# Substitutions in an antibody Fv against a YdhG-like protein

The starting design was an antibody Fv whose heavy and light chains both rested against a YdhG-like domain-containing protein from Lactobacillales. All structures and binding effects described here were inferred by computation, not observed.

Target: MTVITDYLATVPEAHRSYATEMYELLKKLLPKATERISYDMPSFWRGHTLVYFAAAKNHLGFYPTPQPIIAFEDDLKAYKTSKGAIQLPYDQPLPAELITKIVEFQKQRYQV

Starting design: VH: EVTLKESGPALVKPTQTLTLTCTFSGFSISKDLLRAGWIRQPPGKALEWLANIWLNDEKYYNPSLKNRLTISKDTSKNQVVLTMTNMDPVDTATYYCARARSPDDIVWGQGTMVTVSS VL: DIQMTQSPSSLSASVGDRVTITCLASEDLEIALAWYQQKPGKAPKLLIYAADILASGVPSRFSGSGSGTDYTLTISSLQPEDFATYYCQQTYSNARTFGGGTKVEIK

Predicted starting complex, target first:
């Protein structure tokens, strides 16, 4: 049990499997990162916070910070974004390949 | 719809202990709570954070008030409770409870005014 | 304990003005900063989280910027409903801290 698995238990049942899928992917990609709750969001930290995610009402929020959003602008055209966040609709498959690219970009940027 | 309602005494005498309750409607604190907490605001002054309680029952307190504050959950009543000891007139304020499920999903109560005087 | 220094403490402005409010943190917050709006007799309302992300339903005339220790809230064209008190809050530490507030008044 981790603080993030405790968080997942609080996610509404309709969205819990989607949020769990994100968690398992991030845990696989960031096995040496510390799991935290930061800004009221699950996060993965290793010297810096690398990524956050949170289950919102109508989408899963993925927060890789601003630089990956700039770098992957073309890949993200299908998604609603802000400077630091990507909205992943619950009615579409988790874009595991894109998330993997973004996370590997963050790991390289922070040399982890 | 999630709503929070603060309740407790409107008037407290110096040295007494204040107990405030925050009652949740439309939300289960036993199943669904990430974080809840208390914030106060003296009349005409800034907001001051008091305490938070997290999903795993971890508790954090304002360091300048740490020895006076206790926060807890009462899951049977769907309430979060704040106790503040040794009240003083400078503690006169509106007291708010709030809960968060994510950084963009924060709900506040309407607040309850507590006056501390002889 | 992280101190937040918010400035100015008050300002007078006209409808249509560009308004900026600053918060300085005593420590690096990364981006863990929120902005709240509070009208008299009401609970605070979240405007911005993670330094620059607008909360749901907040008009686009509000924007946040900054990282590290220096943060700014900007209202690009002040509207009548924006006359209120604004607070920053650091959310980096488990022991949260609010700034001293900025009262925005009609000129």
């Amino acid at each position: 049990m981790t603080v993030i698995t405790d968080y997942l238990a609080t996610v509404p049942e309709a969205h819990r499997s989607y949020a769990t899928e994100m968690y398992e992917l991030l845990k696989k990609l960031l096995p040496k990162a510390t799991e935290r709750i930061s800004y009221d969001m699950p996060s993965f930290w290793r010297g810096h916070t690398l990524v956050y995610f949170a289950a919102a009402k109508n989408h899963l929020g993925f927060y890789p910070t601003p630089q990956p959003i700039i770098a992957f602008e073309d890949d993200l055209k299908a998604y609603k974004t802000s400077k630091g966040a990507i909205q992943l609709p619950y009615d579409q498959p988790l874009p595991a390949e894109l998330i993997t690219k973004i996370v590997e970009f963050q790991k390289q940027r922070y040399q982890v | 719809e999630v709503t929070l309602k603060e309740s407790g005494p409107a008037l407290v005498k110096p040295t007494q202990t204040l107990t405030l309750t925050c009652t949740f409607s439309g939300f289960s604190i036993s199943k669904d709570l990430l974080r809840a907490g208390w914030i106060r605001q003296p009349p005409g002054k800034a907001l001051e954070w008091l305490a938070n309680i997290w999903l795993n029952d971890e508790k954090y307190y304002n360091p300048s008030l740490k020895n006076r504050l206790t926060i807890s959950k009462d899951t049977s009543k769907n309430q979060v409770v704040l106790t503040m000891t040794n009240m003083d007139p400078v503690d006169t304020a509106t007291y708010y409870c709030a809960r968060a499920r994510s950084p963009d999903d924060i709900v506040w109560g309407q607040g309850t005014m507590v006056t501390v005087s002889s | 304990d992280i101190q937040m220094t918010q400035s100015p403490s008050s300002l007078s402005a006209s409808v249509g003005d560009r308004v900026t409010i600053t918060c300085l943190a005593s420590e690096d917050l990364e981006i863990a900063l929120a902005w709240y709006q509070q009208k008299p007799g009401k609970a605070p309302k979240l405007l911005i989280y993670a330094a620059d992300i607008l909360a749901s339903g907040v008009p686009s005339r509000f924007s946040g910027s900054g990282s590290g220790t220096d943060y700014t809230l900007t209202i690009s064209s002040l509207q009548p409903e924006d006359f209120a008190t604004y607070y920053c809050q650091q959310t980096y530490s488990n022991a949260r801290t609010f700034g001293g507030g900025t009262k925005v008044e009609i000129k």

Binder residues carry H: (heavy) or L: (light) and are numbered sequentially along each chain; target residues have no prefix.

The interface centred on a target loop. H:R35 and L:R96 formed salt bridges with D40, H:L34 lay beside it, H:P103 covered D40 and M41, and L:A32 met Y39. On one flank, H:W54 contacted I37, H:L55 helical D6 and Y7, and H:R101 P12. On the other, L:D52 met K83 and L:I53 met Y63.

## H:P103->Y

H:P103->Y ranked far lower than the starting baseline. The CDR-H3 proline had fitted against D40 and M41, and the candidate could not be placed reliably. Tyrosine may have been too bulky, or the loop may have needed proline's rigidity.

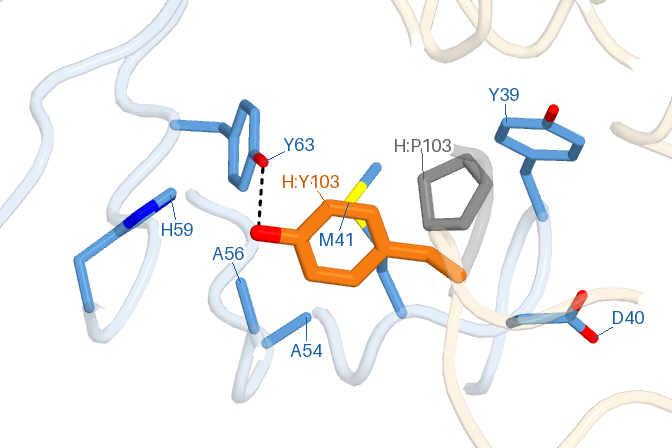
H:P103->Y near Y39, D40 and M41, with the old side chain gray, the new one orange and target residues blue. The close-ups each come from a single predicted structure, whose polar contacts are dashed; the text follows the consensus of the predictions, so the two can differ.

## L:Y49->F

Predicted affinity was lower with L:Y49->F. This framework tyrosine had only grazed Y63, yet removing its hydroxyl left no dependable pose. So faint a contact did not explain the loss.

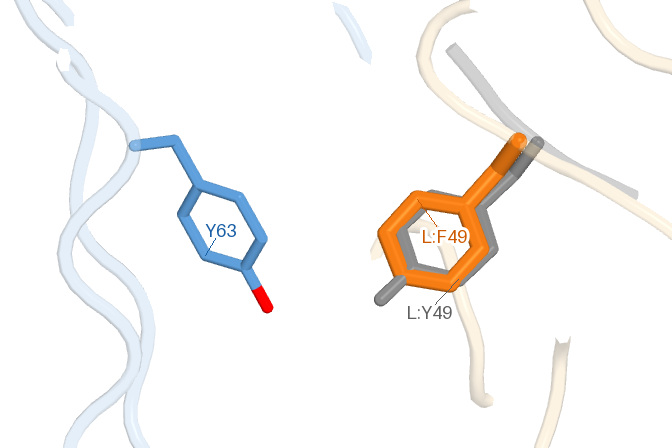
L:Y49->F beside target Y63.

## H:D32->E, L:I53->L

Together, H:D32->E and L:I53->L were far superior by the score and entered the baseline. Either acid at H:32 merely brushed T10. In CDR-H2's light-chain counterpart, leucine kept the Y63 contact and also reached S82, suggesting that branching farther from the backbone suited this surface.

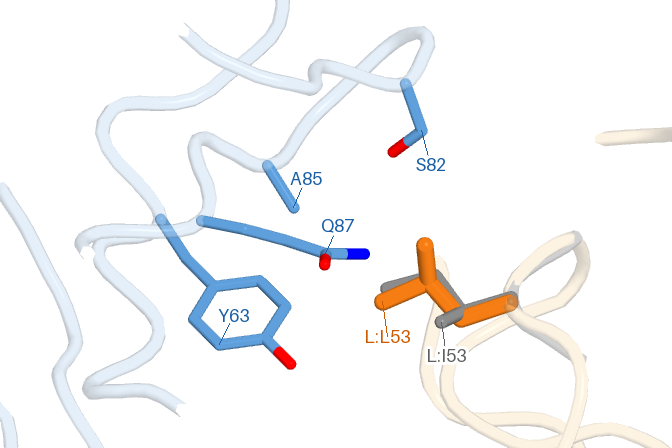
L:I53->L near Y63 and S82, with the old binder laid onto the new pose.

## H:S102->Y, L:A32->V, L:R96->W

The candidate with H:S102->Y, L:A32->V and L:R96->W was predicted to bind much worse. Its placement was uncertain. Tryptophan could not replace arginine's salt bridge to D40, and the other substitutions enlarged small residues near A55 and Y39. Lost charge or crowding could have been responsible.

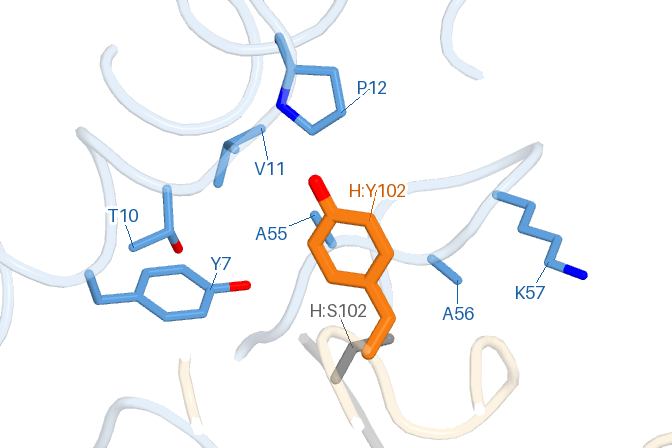
H:S102->Y near Y7, T10 and A55.

## H:W54->H, H:N56->I, H:D104->Q, L:A32->I

Combining H:W54->H, H:N56->I, H:D104->Q and L:A32->I gave a lower-ranking candidate. Histidine lost tryptophan's contacts with I37 and D40, and glutamine let go of A56. H:I56 gained D6 and L:I32 stayed on Y39, but light-chain hydrogen bonds to Y52 and S82 disappeared. The losses apparently outweighed the gains.

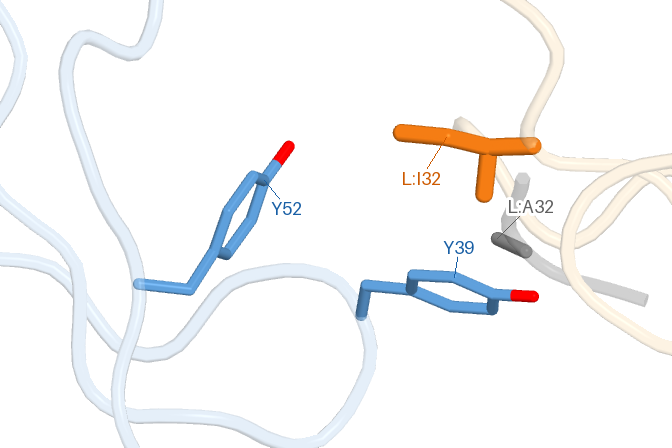
L:A32->I beside Y39 and Y52.

## L:T91->G

L:T91->G ranked higher and was carried forward. Both residues only skimmed Y39 from CDR-L3. Elsewhere, H:R101 gained a hydrogen bond to T10, while some heavy-chain packing against Y7 and D40 vanished. Glycine may have let the loops settle differently, though the local contacts offered no clear explanation.

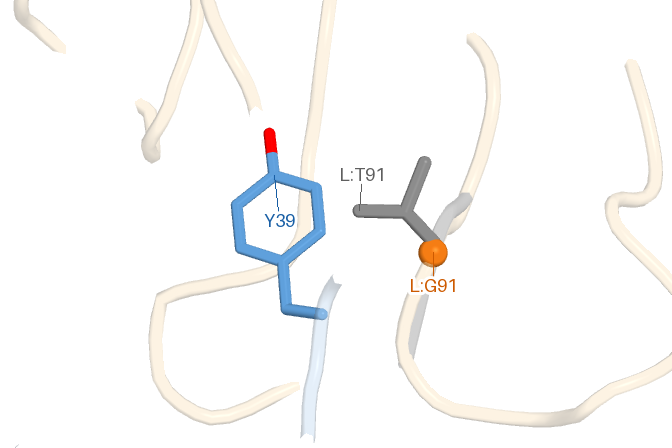
L:T91->G next to Y39.

## H:R101->Y, H:S102->N, L:A34->S, L:Y49->F

Predicted affinity was essentially unchanged by H:R101->Y, H:S102->N, L:A34->S and L:Y49->F, so the baseline stood. H:Y101 retained hydrogen bonding to T10. H:N102 added bonds to Y7 and the A55 backbone, and L:S34 bonded to Y39. These gains may have been offset by L:Y49->F, which had been unfavorable alone.

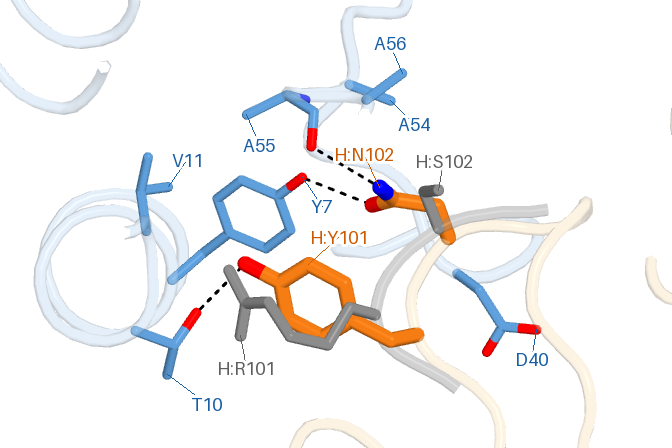
H:R101->Y and H:S102->N near Y7, T10 and A55.

## H:K31->W, H:P103->L, L:A32->L, L:L53->I

H:K31->W, H:P103->L, L:A32->L and L:L53->I were jointly far inferior by the score. H:L103 exchanged proline's Y39 contact for Y63, and L:I53 sat only loosely against Y63, S82 and A85, where leucine had been snug. H:W31 stayed peripheral and L:L32 remained on Y39. No single cause was isolated.

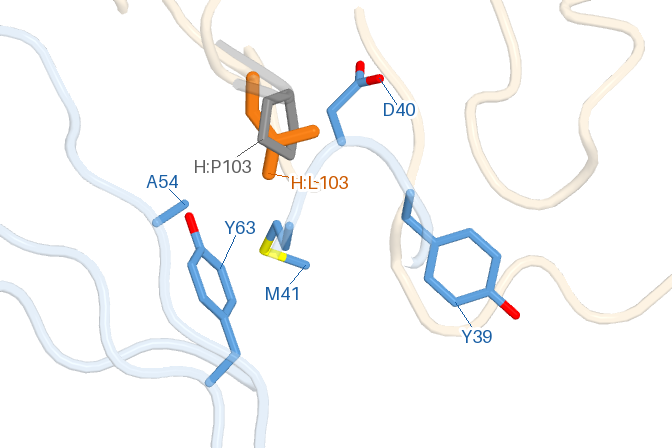
H:P103->L among Y39, M41 and Y63.

## H:R101->K, H:S102->V, L:L53->I

With H:R101->K, H:S102->V and L:L53->I, predicted affinity was much lower. Lysine kept the bond to the T10 backbone but lost arginine's other interactions there, perhaps because it lacked the broad guanidinium group. Valine gained packing against A54, while isoleucine again loosened the fit around Y63 and S82.

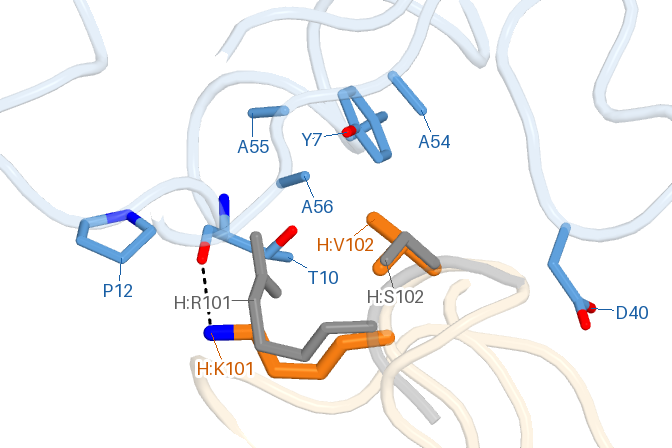
H:R101->K and H:S102->V near T10 and A54.

## H:K31->R, H:L55->I, H:R101->T

The candidate carrying H:K31->R, H:L55->I and H:R101->T ranked lower. Contacts at H:31 and H:55 were unchanged, but the short threonine no longer reached T10. That lost hydrogen bonding seemed the likeliest cause, although it was not tested separately.

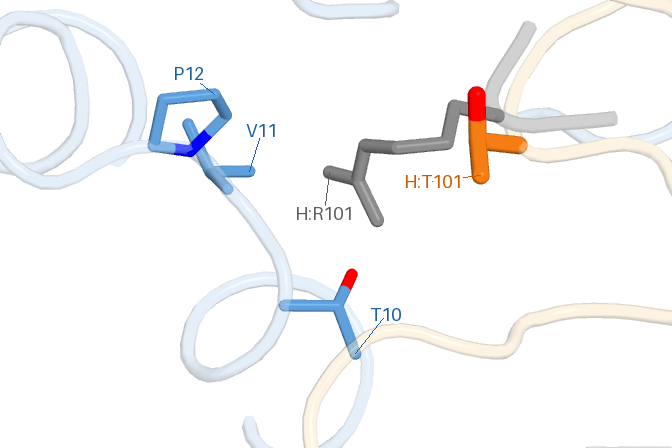
H:R101->T beside T10, V11 and P12.

## H:D104->T, L:I31->K

H:D104->T with L:I31->K was predicted to bind far worse. No trustworthy pose emerged. H:D104 had hardly met A56, whereas L:I31 in CDR-L1 had nestled among Y39, Y52 and Y63. Burying a charge among those rings may have been costly.

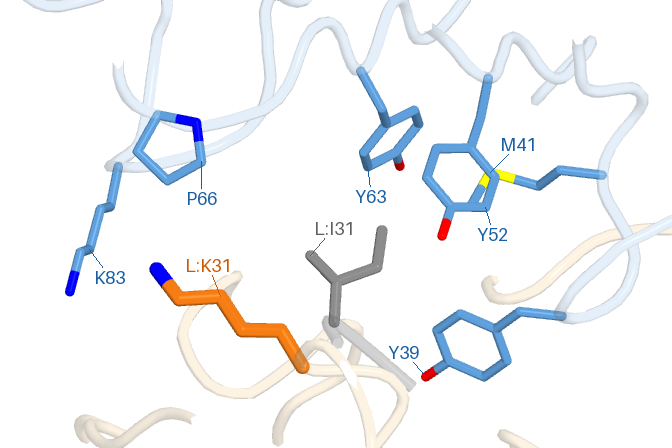
L:I31->K near Y39, Y52 and Y63, with the candidate laid onto the earlier design's pose.

## H:W54->L, L:G91->Y

The pair H:W54->L and L:G91->Y ranked much lower. Leucine gave up the I37 contact in CDR-H2. L:Y91 pressed against Y39, but H:P103 lost its own contact there, and H:R101 lost a bond to T10. Filling the space at L:91 possibly disturbed CDR-H3.

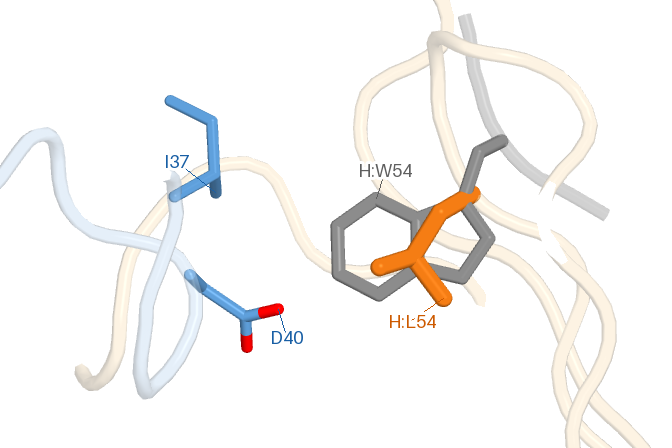
H:W54->L near I37 and D40.

## H:L34->V, H:W54->Y, H:S102->N, L:N94->D

H:L34->V, H:W54->Y, H:S102->N and L:N94->D were superior by the score and formed the next baseline. Where serine had made only glancing contacts, H:N102 again bonded to Y7 and the A55 backbone and lay against A54, plausibly because its amide reached farther. H:Y54 preserved the I37 contact, H:V34 kept Y7 but released D40, and L:D94 had no stable partner. The gain belonged to the combination.

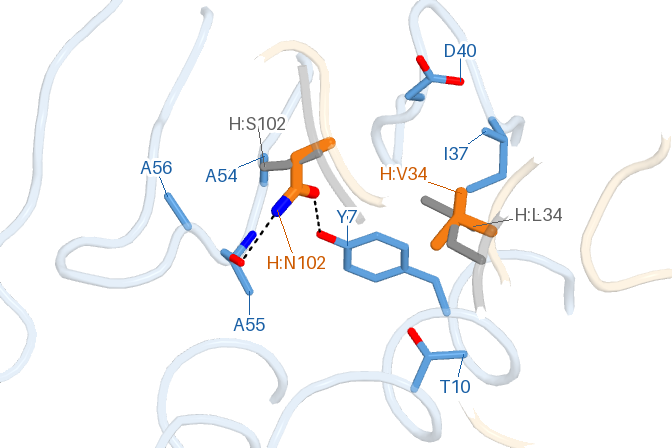
H:S102->N and H:L34->V near Y7, D40, A54 and A55.

## H:P103->L, L:A50->V, L:D52->W, L:R96->H

Predicted affinity was far lower after H:P103->L, L:A50->V, L:D52->W and L:R96->H. The larger hydrophobic residues added packing around Y63, P66 and K83. However, L:H96 lost the D40 salt bridge and L:W52 lost the hydrogen bond to the K83 backbone. Extra packing seemingly could not replace these polar interactions.

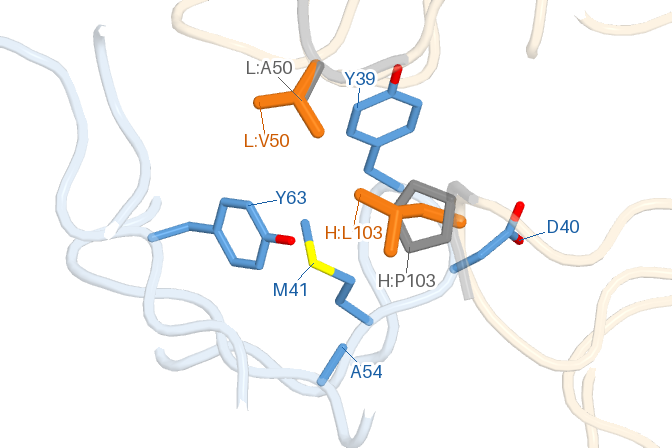
H:P103->L and L:A50->V around Y39, M41 and Y63.

## H:E32->D

The reversion H:E32->D ranked about level with the baseline, which kept glutamate. Both acids only brushed T10. This suggested that L:I53->L had supplied most of the earlier gain shared with H:D32->E.

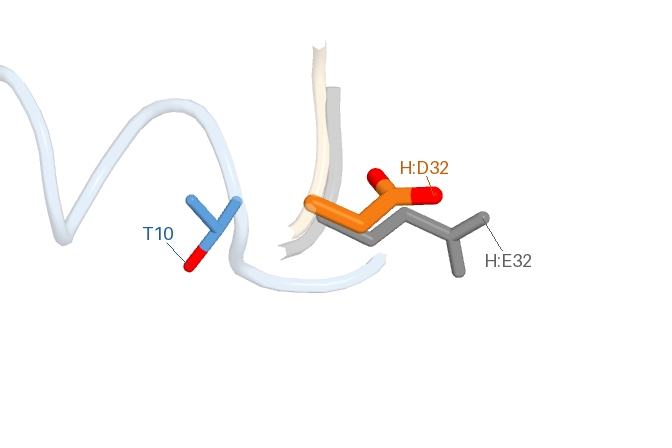
H:E32->D beside T10.

## H:Y54->F, H:D104->I, L:L33->W

The candidate with H:Y54->F, H:D104->I and L:L33->W was greatly inferior by the score. Phenylalanine lost I37 despite being aromatic, and H:I104 found no lasting contact. L:W33 gained a backbone bond to Y39, but bonds to Y7 and K83 disappeared elsewhere. The bulky tryptophan may have shifted neighbouring loops.

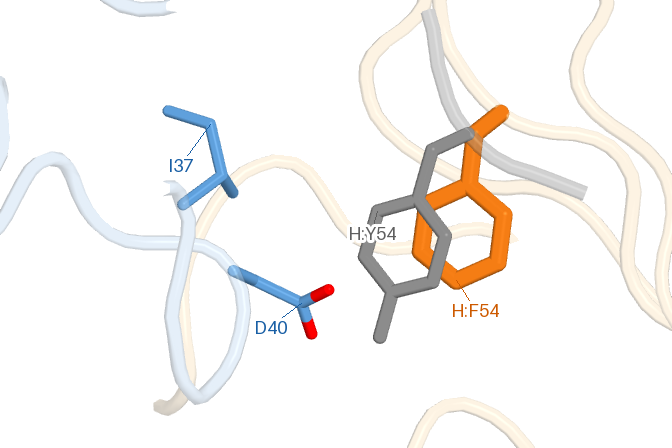
H:Y54->F near I37 and D40.

## H:R35->S, L:E30->I, L:I31->Q

H:R35->S, L:E30->I and L:I31->Q raised predicted affinity and were kept. Serine replaced a D40 salt bridge with a hydrogen bond, while H:N102 gained a backbone-to-backbone bond with D40 and H:L55 reached I37. The smaller side chain perhaps let the target loop sit closer. L:I30 traded a Y52 hydrogen bond for packing against T65, and L:Q31 stayed on P66.

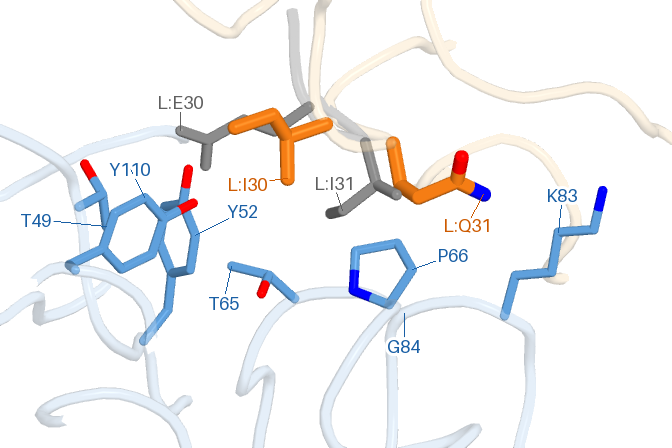
L:I31->Q and L:E30->I near Y52, T65 and P66.

## The resulting design

That candidate was the best overall and ranked far higher than the start. It carried H:D32->E, H:L34->V, H:R35->S, H:W54->Y, H:S102->N, L:E30->I, L:I31->Q, L:I53->L, L:T91->G and L:N94->D. Its confidently modelled interface also included a salt bridge from L:D94 to R36.

Final design: VH: EVTLKESGPALVKPTQTLTLTCTFSGFSISKELVSAGWIRQPPGKALEWLANIYLNDEKYYNPSLKNRLTISKDTSKNQVVLTMTNMDPVDTATYYCARARNPDDIVWGQGTMVTVSS VL: DIQMTQSPSSLSASVGDRVTITCLASEDLIQALAWYQQKPGKAPKLLIYAADLLASGVPSRFSGSGSGTDYTLTISSLQPEDFATYYCQQGYSDARTFGGGTKVEIK

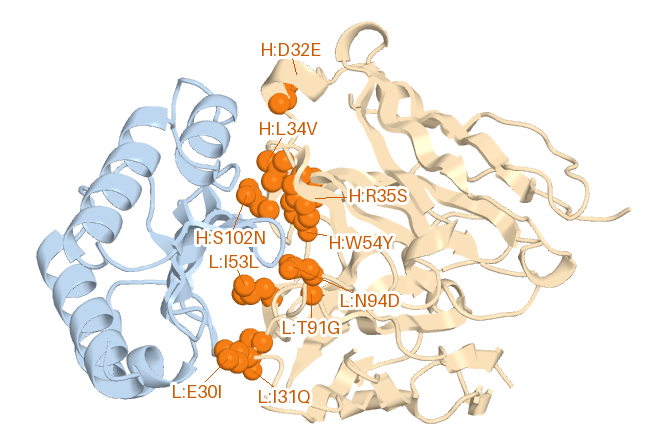
The final complex, with the target pale blue, the binder pale orange and side chains differing from the start as orange spheres.

## What the target wanted

The predictions favored a close fit around Y39, D40 and M41. At D40, that meant a positive L:R96, with a small hydrogen-bonding residue sufficient at H:35. Y39 was held by compact H:P103 and L:A32 and by the backbones of L:L33 and L:A50, with glycine preferred at nearby L:91.

On the flanks, they favored tyrosine or tryptophan at H:54 against I37, arginine or possibly tyrosine at H:101 against T10, asparagine at H:102 between Y7 and A55, and aspartate at L:52 and leucine at L:53 near S82.

They argued against replacing H:P103 or L:R96, enlarging L:A32, placing lysine at L:31 or removing the L:Y49 hydroxyl. Most of these preferences came from combined substitutions and so remained tentative, but added hydrophobic bulk repeatedly failed to compensate for lost polar contacts.